# Mutations in a minibinder against a glucose-subfamily PTS IIA component

The binder covered a surface of strands, loops and a short helix on the IIA component of a glucose-subfamily phosphotransferase system (PTS) from Bacillota. This surface combined hydrophobic side chains with histidines and acidic residues. All structures and binding effects described here were predicted by computation, not measured.

Target sequence: MEKIKTFLAPIKGKLLDISCVPDEVFADRVMGDGFALDILGGEVIAPMDGVVTAVFPGGHAVCLQADCGVQVLIHIGLETHTIKHLYKTKVEQGQHVKAGDLLVVADYKKLRKKAKSPITPIVFLNQEKIELLKENEMVEAGDTGIIRITVQDA

Starting binder, 68 residues: MTMEEFKEKTKGLPSEEKMDIFQDNLEYLKERGVTLEVIGQYIKDFSKEEKREAFQLVIAFYQNLGKQ

Each design was compared with the parent sequence, the best binder up to that point. All mutations were in the binder.

## Gln63Asn and Leu65Trp

The Gln63Asn/Leu65Trp variant had lower predicted affinity than the parent sequence. In helix 4, the shorter Asn63 lost the glutamine's hydrogen bonds to target Thr53 and Gln71. Leu65 had grazed target Gln93, whereas Trp65 found no steady partner. The lost bonds were a plausible cause, although neither mutation was tested alone.

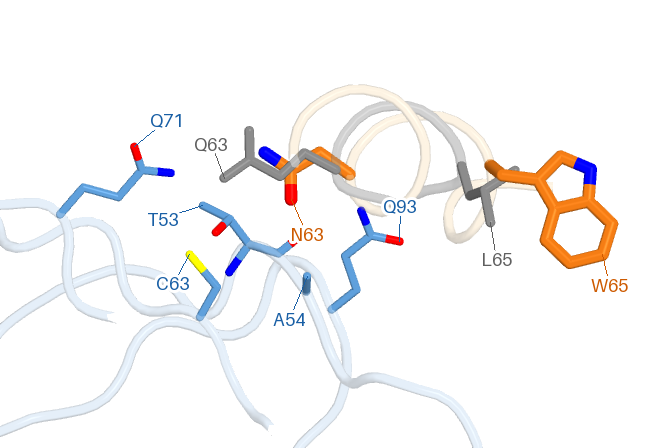
Gln63Asn and Leu65Trp near target Thr53, Gln71 and Gln93, with old side chains in gray, new ones in orange and target residues in blue. In every panel, a dashed line is a polar contact in that particular model; the discussion ignores those that don't recur across predictions.

## Phe55Lys

Phe55Lys was predicted to be highly detrimental to binding. In helix 4, Phe55 had rested against target Val25 and Met31; with lysine, the binder could not be placed reliably. Burying a charge against these nonpolar residues was probably costly.

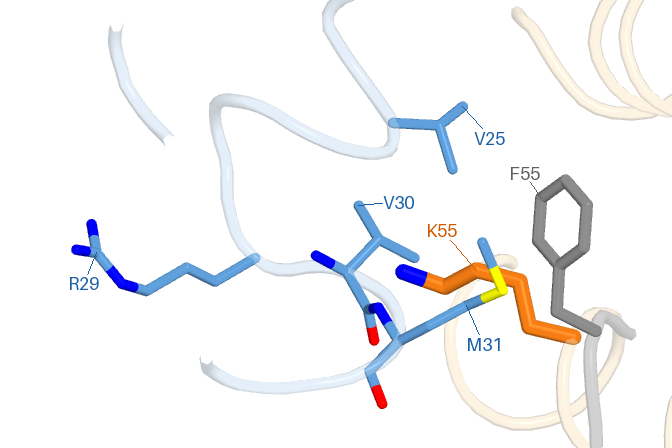
Phe55Lys laid onto the parent's pose, beside target Val25, Val30 and Met31.

## Arg52Lys

Arg52Lys matched the parent sequence in predicted binding. This helix 4 position exchanged a hydrogen bond to the target Val30 backbone for simple contact with that residue. Binder Lys51 gained a salt bridge to target Glu24, possibly compensating.

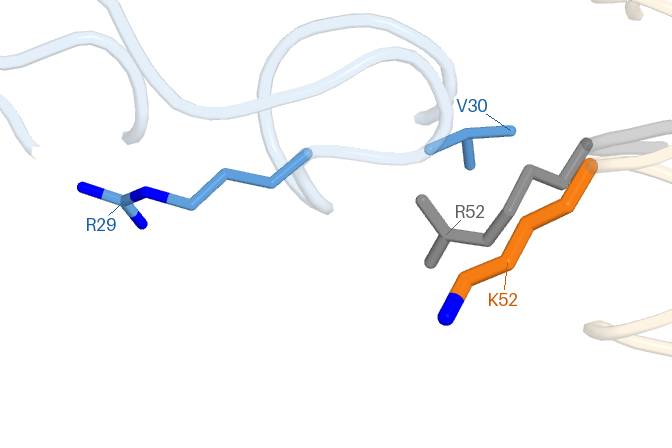
Arg52Lys beside target Arg29 and Val30.

## Phe55Tyr and Val58Met

With Phe55Tyr and Val58Met, computed affinity was essentially unchanged. Tyr55 preserved the aromatic contact with target Val25 and Met31. One turn along helix 4, Met58 leaned against target Phe56, which valine had only brushed, but the pair brought no net advantage.

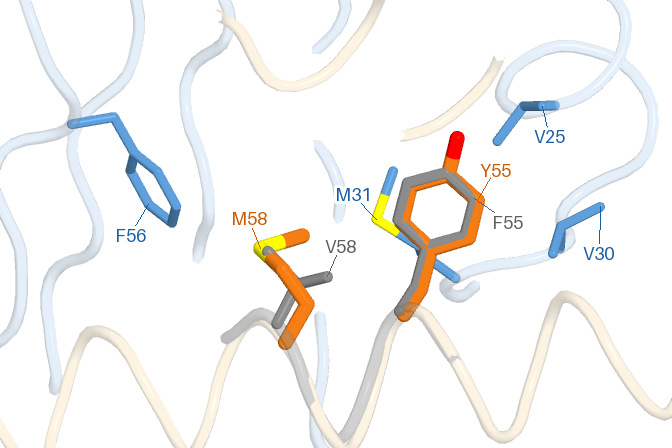
Phe55Tyr and Val58Met with target Val25, Met31 and Phe56.

## Ile59Met

Ile59Met was predicted to be neutral for binding. In helix 4, isoleucine had touched target Cys63, and the longer methionine also reached target Met31, Phe56 and Leu125. Losses elsewhere may have offset this, including hydrogen bonds from binder Arg52 to target Val30 and from binder Gly66 to target Gln93.

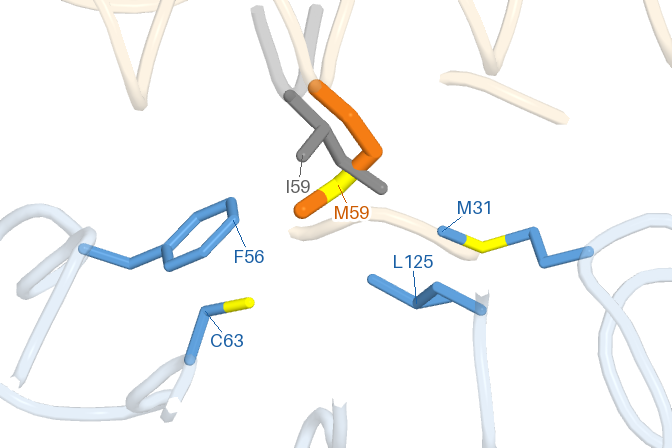
Ile59Met among target Met31, Phe56, Cys63 and Leu125.

## Glu37Asn

Glu37Asn was about level with the parent sequence in the predictions. In helix 3, asparagine retained the glutamate's contacts with target Leu78 and Glu79, including the hydrogen bond to the latter's backbone. It also touched target His75 and hydrogen-bonded to target Asp23, without evident benefit.

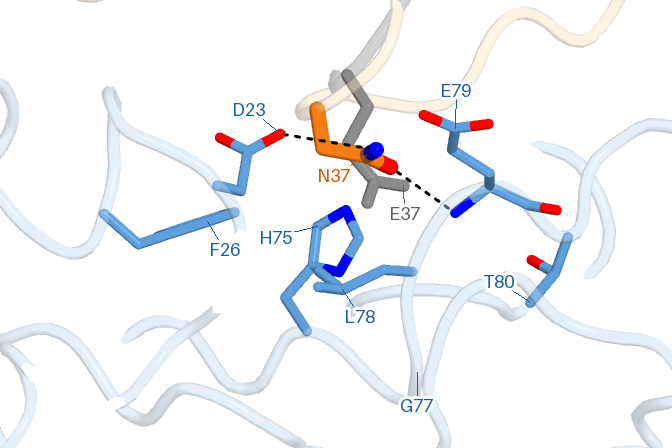
Glu37Asn with target Asp23, His75, Leu78 and Glu79.

## Phe55Ser

Predicted affinity decreased with Phe55Ser. Serine still touched target Met31 but no longer reached target Val25. Together with the lysine and tyrosine designs, this suggested that the site preferred a large, uncharged ring.

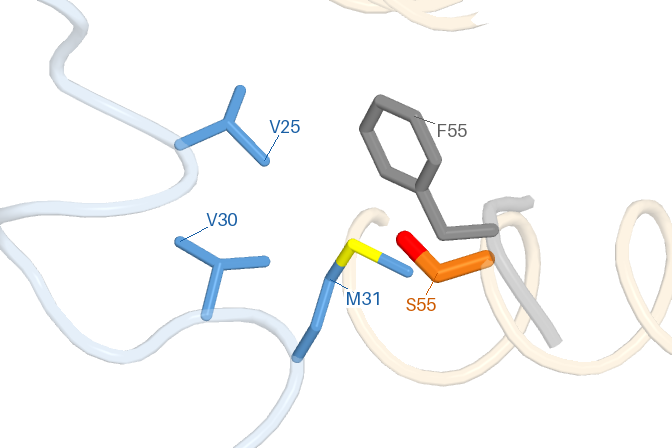
Phe55Ser beside target Val25 and Met31.

## Gln41Lys

Gln41Lys was predicted to benefit binding. Gln41, in helix 3, had lacked a steady partner, whereas lysine formed a salt bridge with target Glu79. Complementing this acidic loop residue probably explained the gain, and the mutation entered the parent sequence.

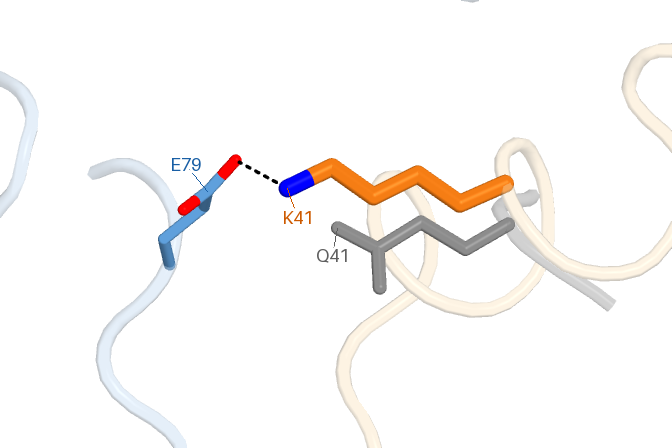
Gln41Lys beside target Glu79.

## Lys30Leu

Lys30Leu underperformed the parent sequence in predicted binding. In helix 2, lysine had only skimmed target Pro57, and leucine made no lasting contact. Binder Leu36 also exchanged target Leu73 for Phe26. These small shifts did not clearly explain the decline.

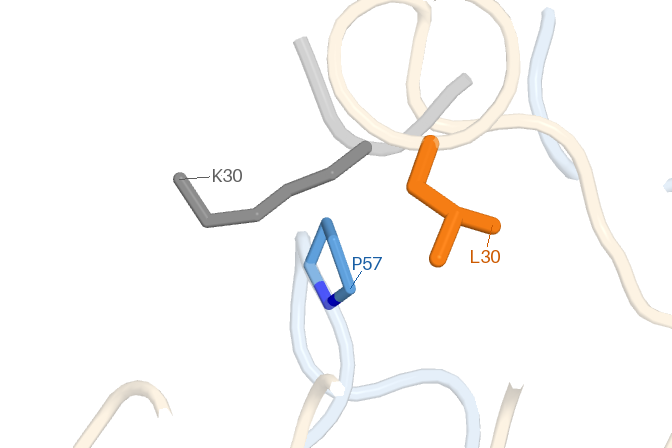
Lys30Leu near target Pro57.

## Glu37Asp

Glu37Asp increased computed affinity and was carried forward. The shorter acid kept the hydrogen bond to the target Glu79 backbone, although it lost target Leu78 and lay near the like charge of target Asp23. Binder Leu36 gained a backbone hydrogen bond to target His60, and binder Lys41 settled against Glu79. Better seating of helix 3 may have outweighed the repulsion and several lost hydrophobic contacts.

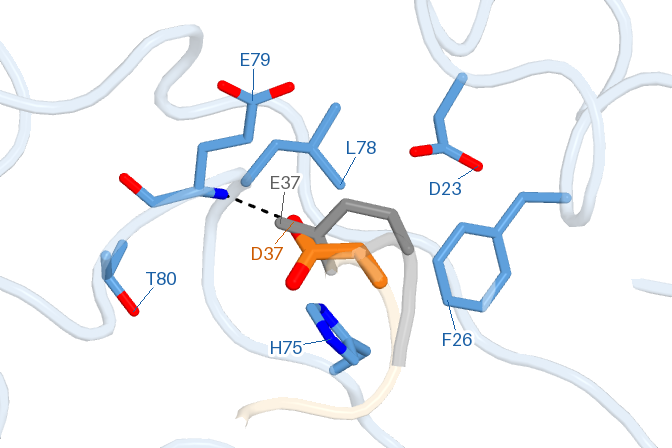
Glu37Asp with target Asp23, His75, Leu78 and Glu79.

## Asp37Asn

Asp37Asn was predicted to be detrimental to binding. The amide replaced the repulsion from target Asp23 with a hydrogen bond, reached target Phe26 and Leu78, and added a backbone hydrogen bond to target His75. These apparently favorable contacts did not account for the result.

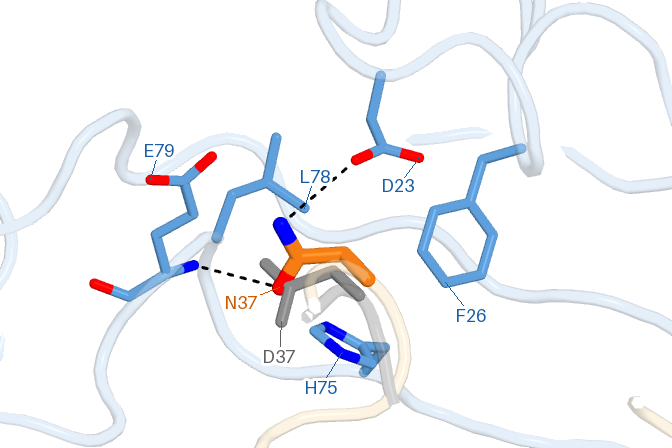
Asp37Asn with target Asp23, Phe26, His75 and Leu78.

## Leu36Val and Asp37Asn

Leu36Val with Asp37Asn fell short of the parent sequence in the predictions. In helix 3, the smaller Val36 kept target Phe56 and His75 but exchanged target Leu73 for Met31, while Asn37 behaved as before. Because Asp37Asn alone was already unfavorable, the valine's contribution remained unclear.

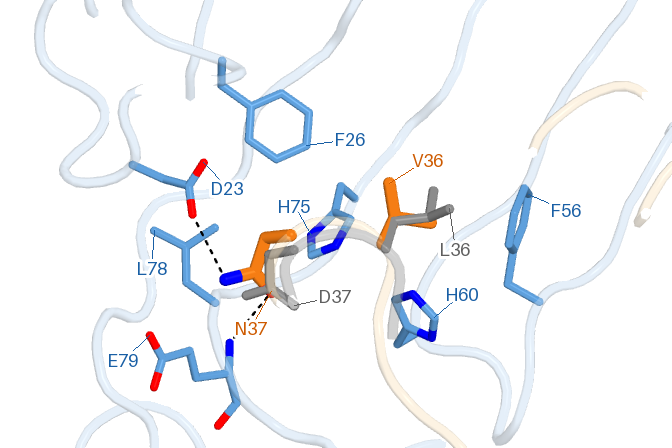
Leu36Val and Asp37Asn with target Asp23, Phe56, His60 and His75.

## Lys44Arg

The Lys44Arg variant had about the same predicted affinity as its parent. Both residues formed a salt bridge to target Glu24 from the loop between binder helices 3 and 4, suggesting that either positive side chain sufficed.

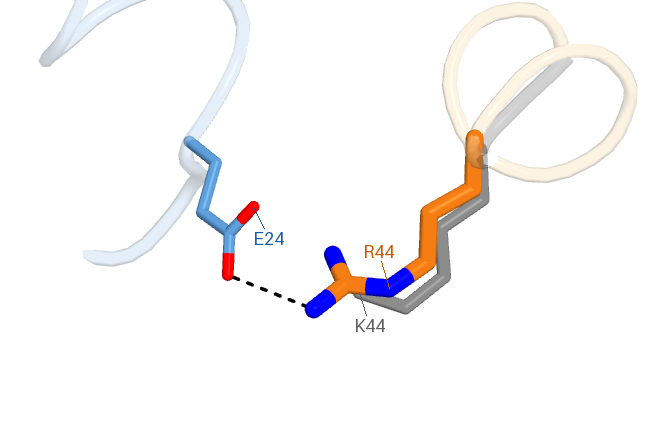
Lys44Arg beside target Glu24.

## Ile59Tyr

Ile59Tyr was predicted to weaken binding. Tyrosine kept the contact that isoleucine made with target Leu125 in this parent, and added target Phe56. However, hydrogen bonds were lost between binder Arg52 and target Val30, and between binder Gln63 and target Thr53. The rigid ring may have been harder to accommodate than flexible methionine.

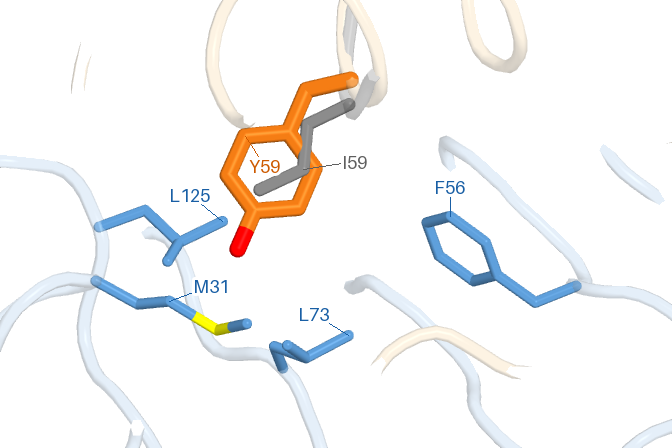
Ile59Tyr among target Met31, Phe56, Leu73 and Leu125.

## Tyr62Leu

Tyr62Leu fell far below the parent sequence in predicted binding. In helix 4, tyrosine had covered target Phe56 and Pro57. Leucine retained Phe56 and the backbone hydrogen bond to target Gln93, but lost Pro57. Aromatic rings stack well against proline, so this loss probably contributed.

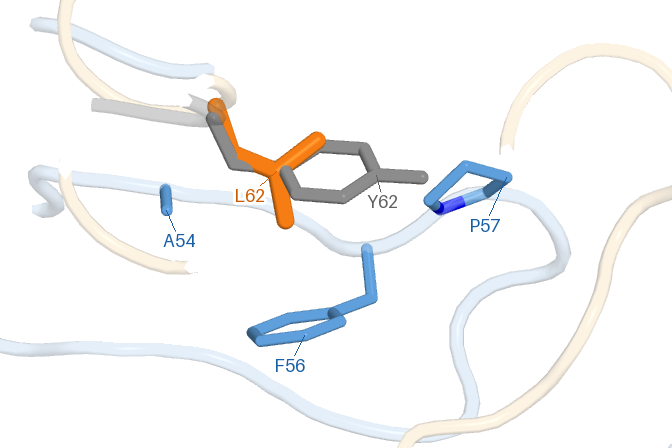
Tyr62Leu beside target Phe56 and Pro57.

## Thr2Asn and Lys48Tyr

Thr2Asn with Lys48Tyr raised predicted affinity, and both were retained. Binder residue 2 had no steady target contact in either form. In helix 4, Lys48 had touched target Val30 and hydrogen-bonded to the target Asp28 backbone. Tyr48 kept these interactions, lay against Asp28 and also bonded to the target Arg29 backbone. It was the likelier contributor, although the mutations were not separated.

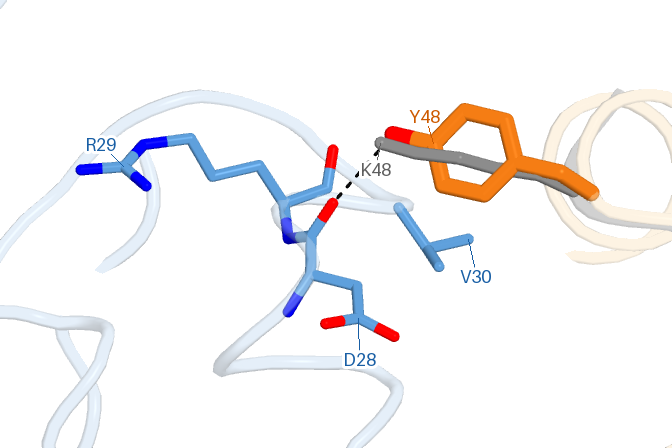
Lys48Tyr with target Asp28, Arg29 and Val30.

## The final design and the target's preferences

The best design carried Thr2Asn, Glu37Asp, Gln41Lys and Lys48Tyr. It was predicted to bind far better than the starting binder, with a confidently modelled interface.

Final sequence: MNMEEFKEKTKGLPSEEKMDIFQDNLEYLKERGVTLDVIGKYIKDFSYEEKREAFQLVIAFYQNLGKQ

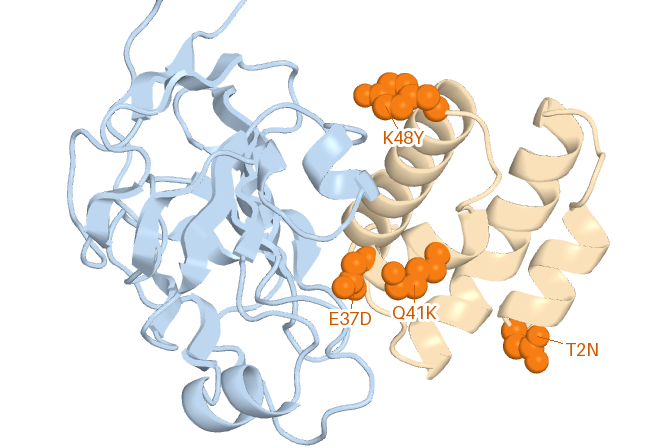
The final complex, with the target in pale blue, the binder in pale orange and side chains that differ from the start as orange spheres.

The predictions favored aromatic residues on binder helix 4: Phe55 against target Val25 and Met31, and Tyr62 over target Phe56 and Pro57. Isoleucine or methionine suited binder position 59. Binder Tyr48 engaged the target backbone at Asp28 and Arg29, while binder Gln63 hydrogen-bonded to target Thr53 and Gln71.

On binder helix 3, Leu36 lay against target Phe56, Leu73 and His75, and aspartate was preferred at position 37 despite nearby target Asp23. Positive side chains complemented the target's acids: lysine at binder position 41 for Glu79, and lysine or arginine at 44 for Glu24.

The predictions argued most strongly against lysine at binder position 55 and leucine at 62. They also disfavored serine at 55, tyrosine at 59, leucine at 30, asparagine in place of Asp37, and the Gln63Asn/Leu65Trp pair. Additional contacts alone did not reliably improve predicted binding.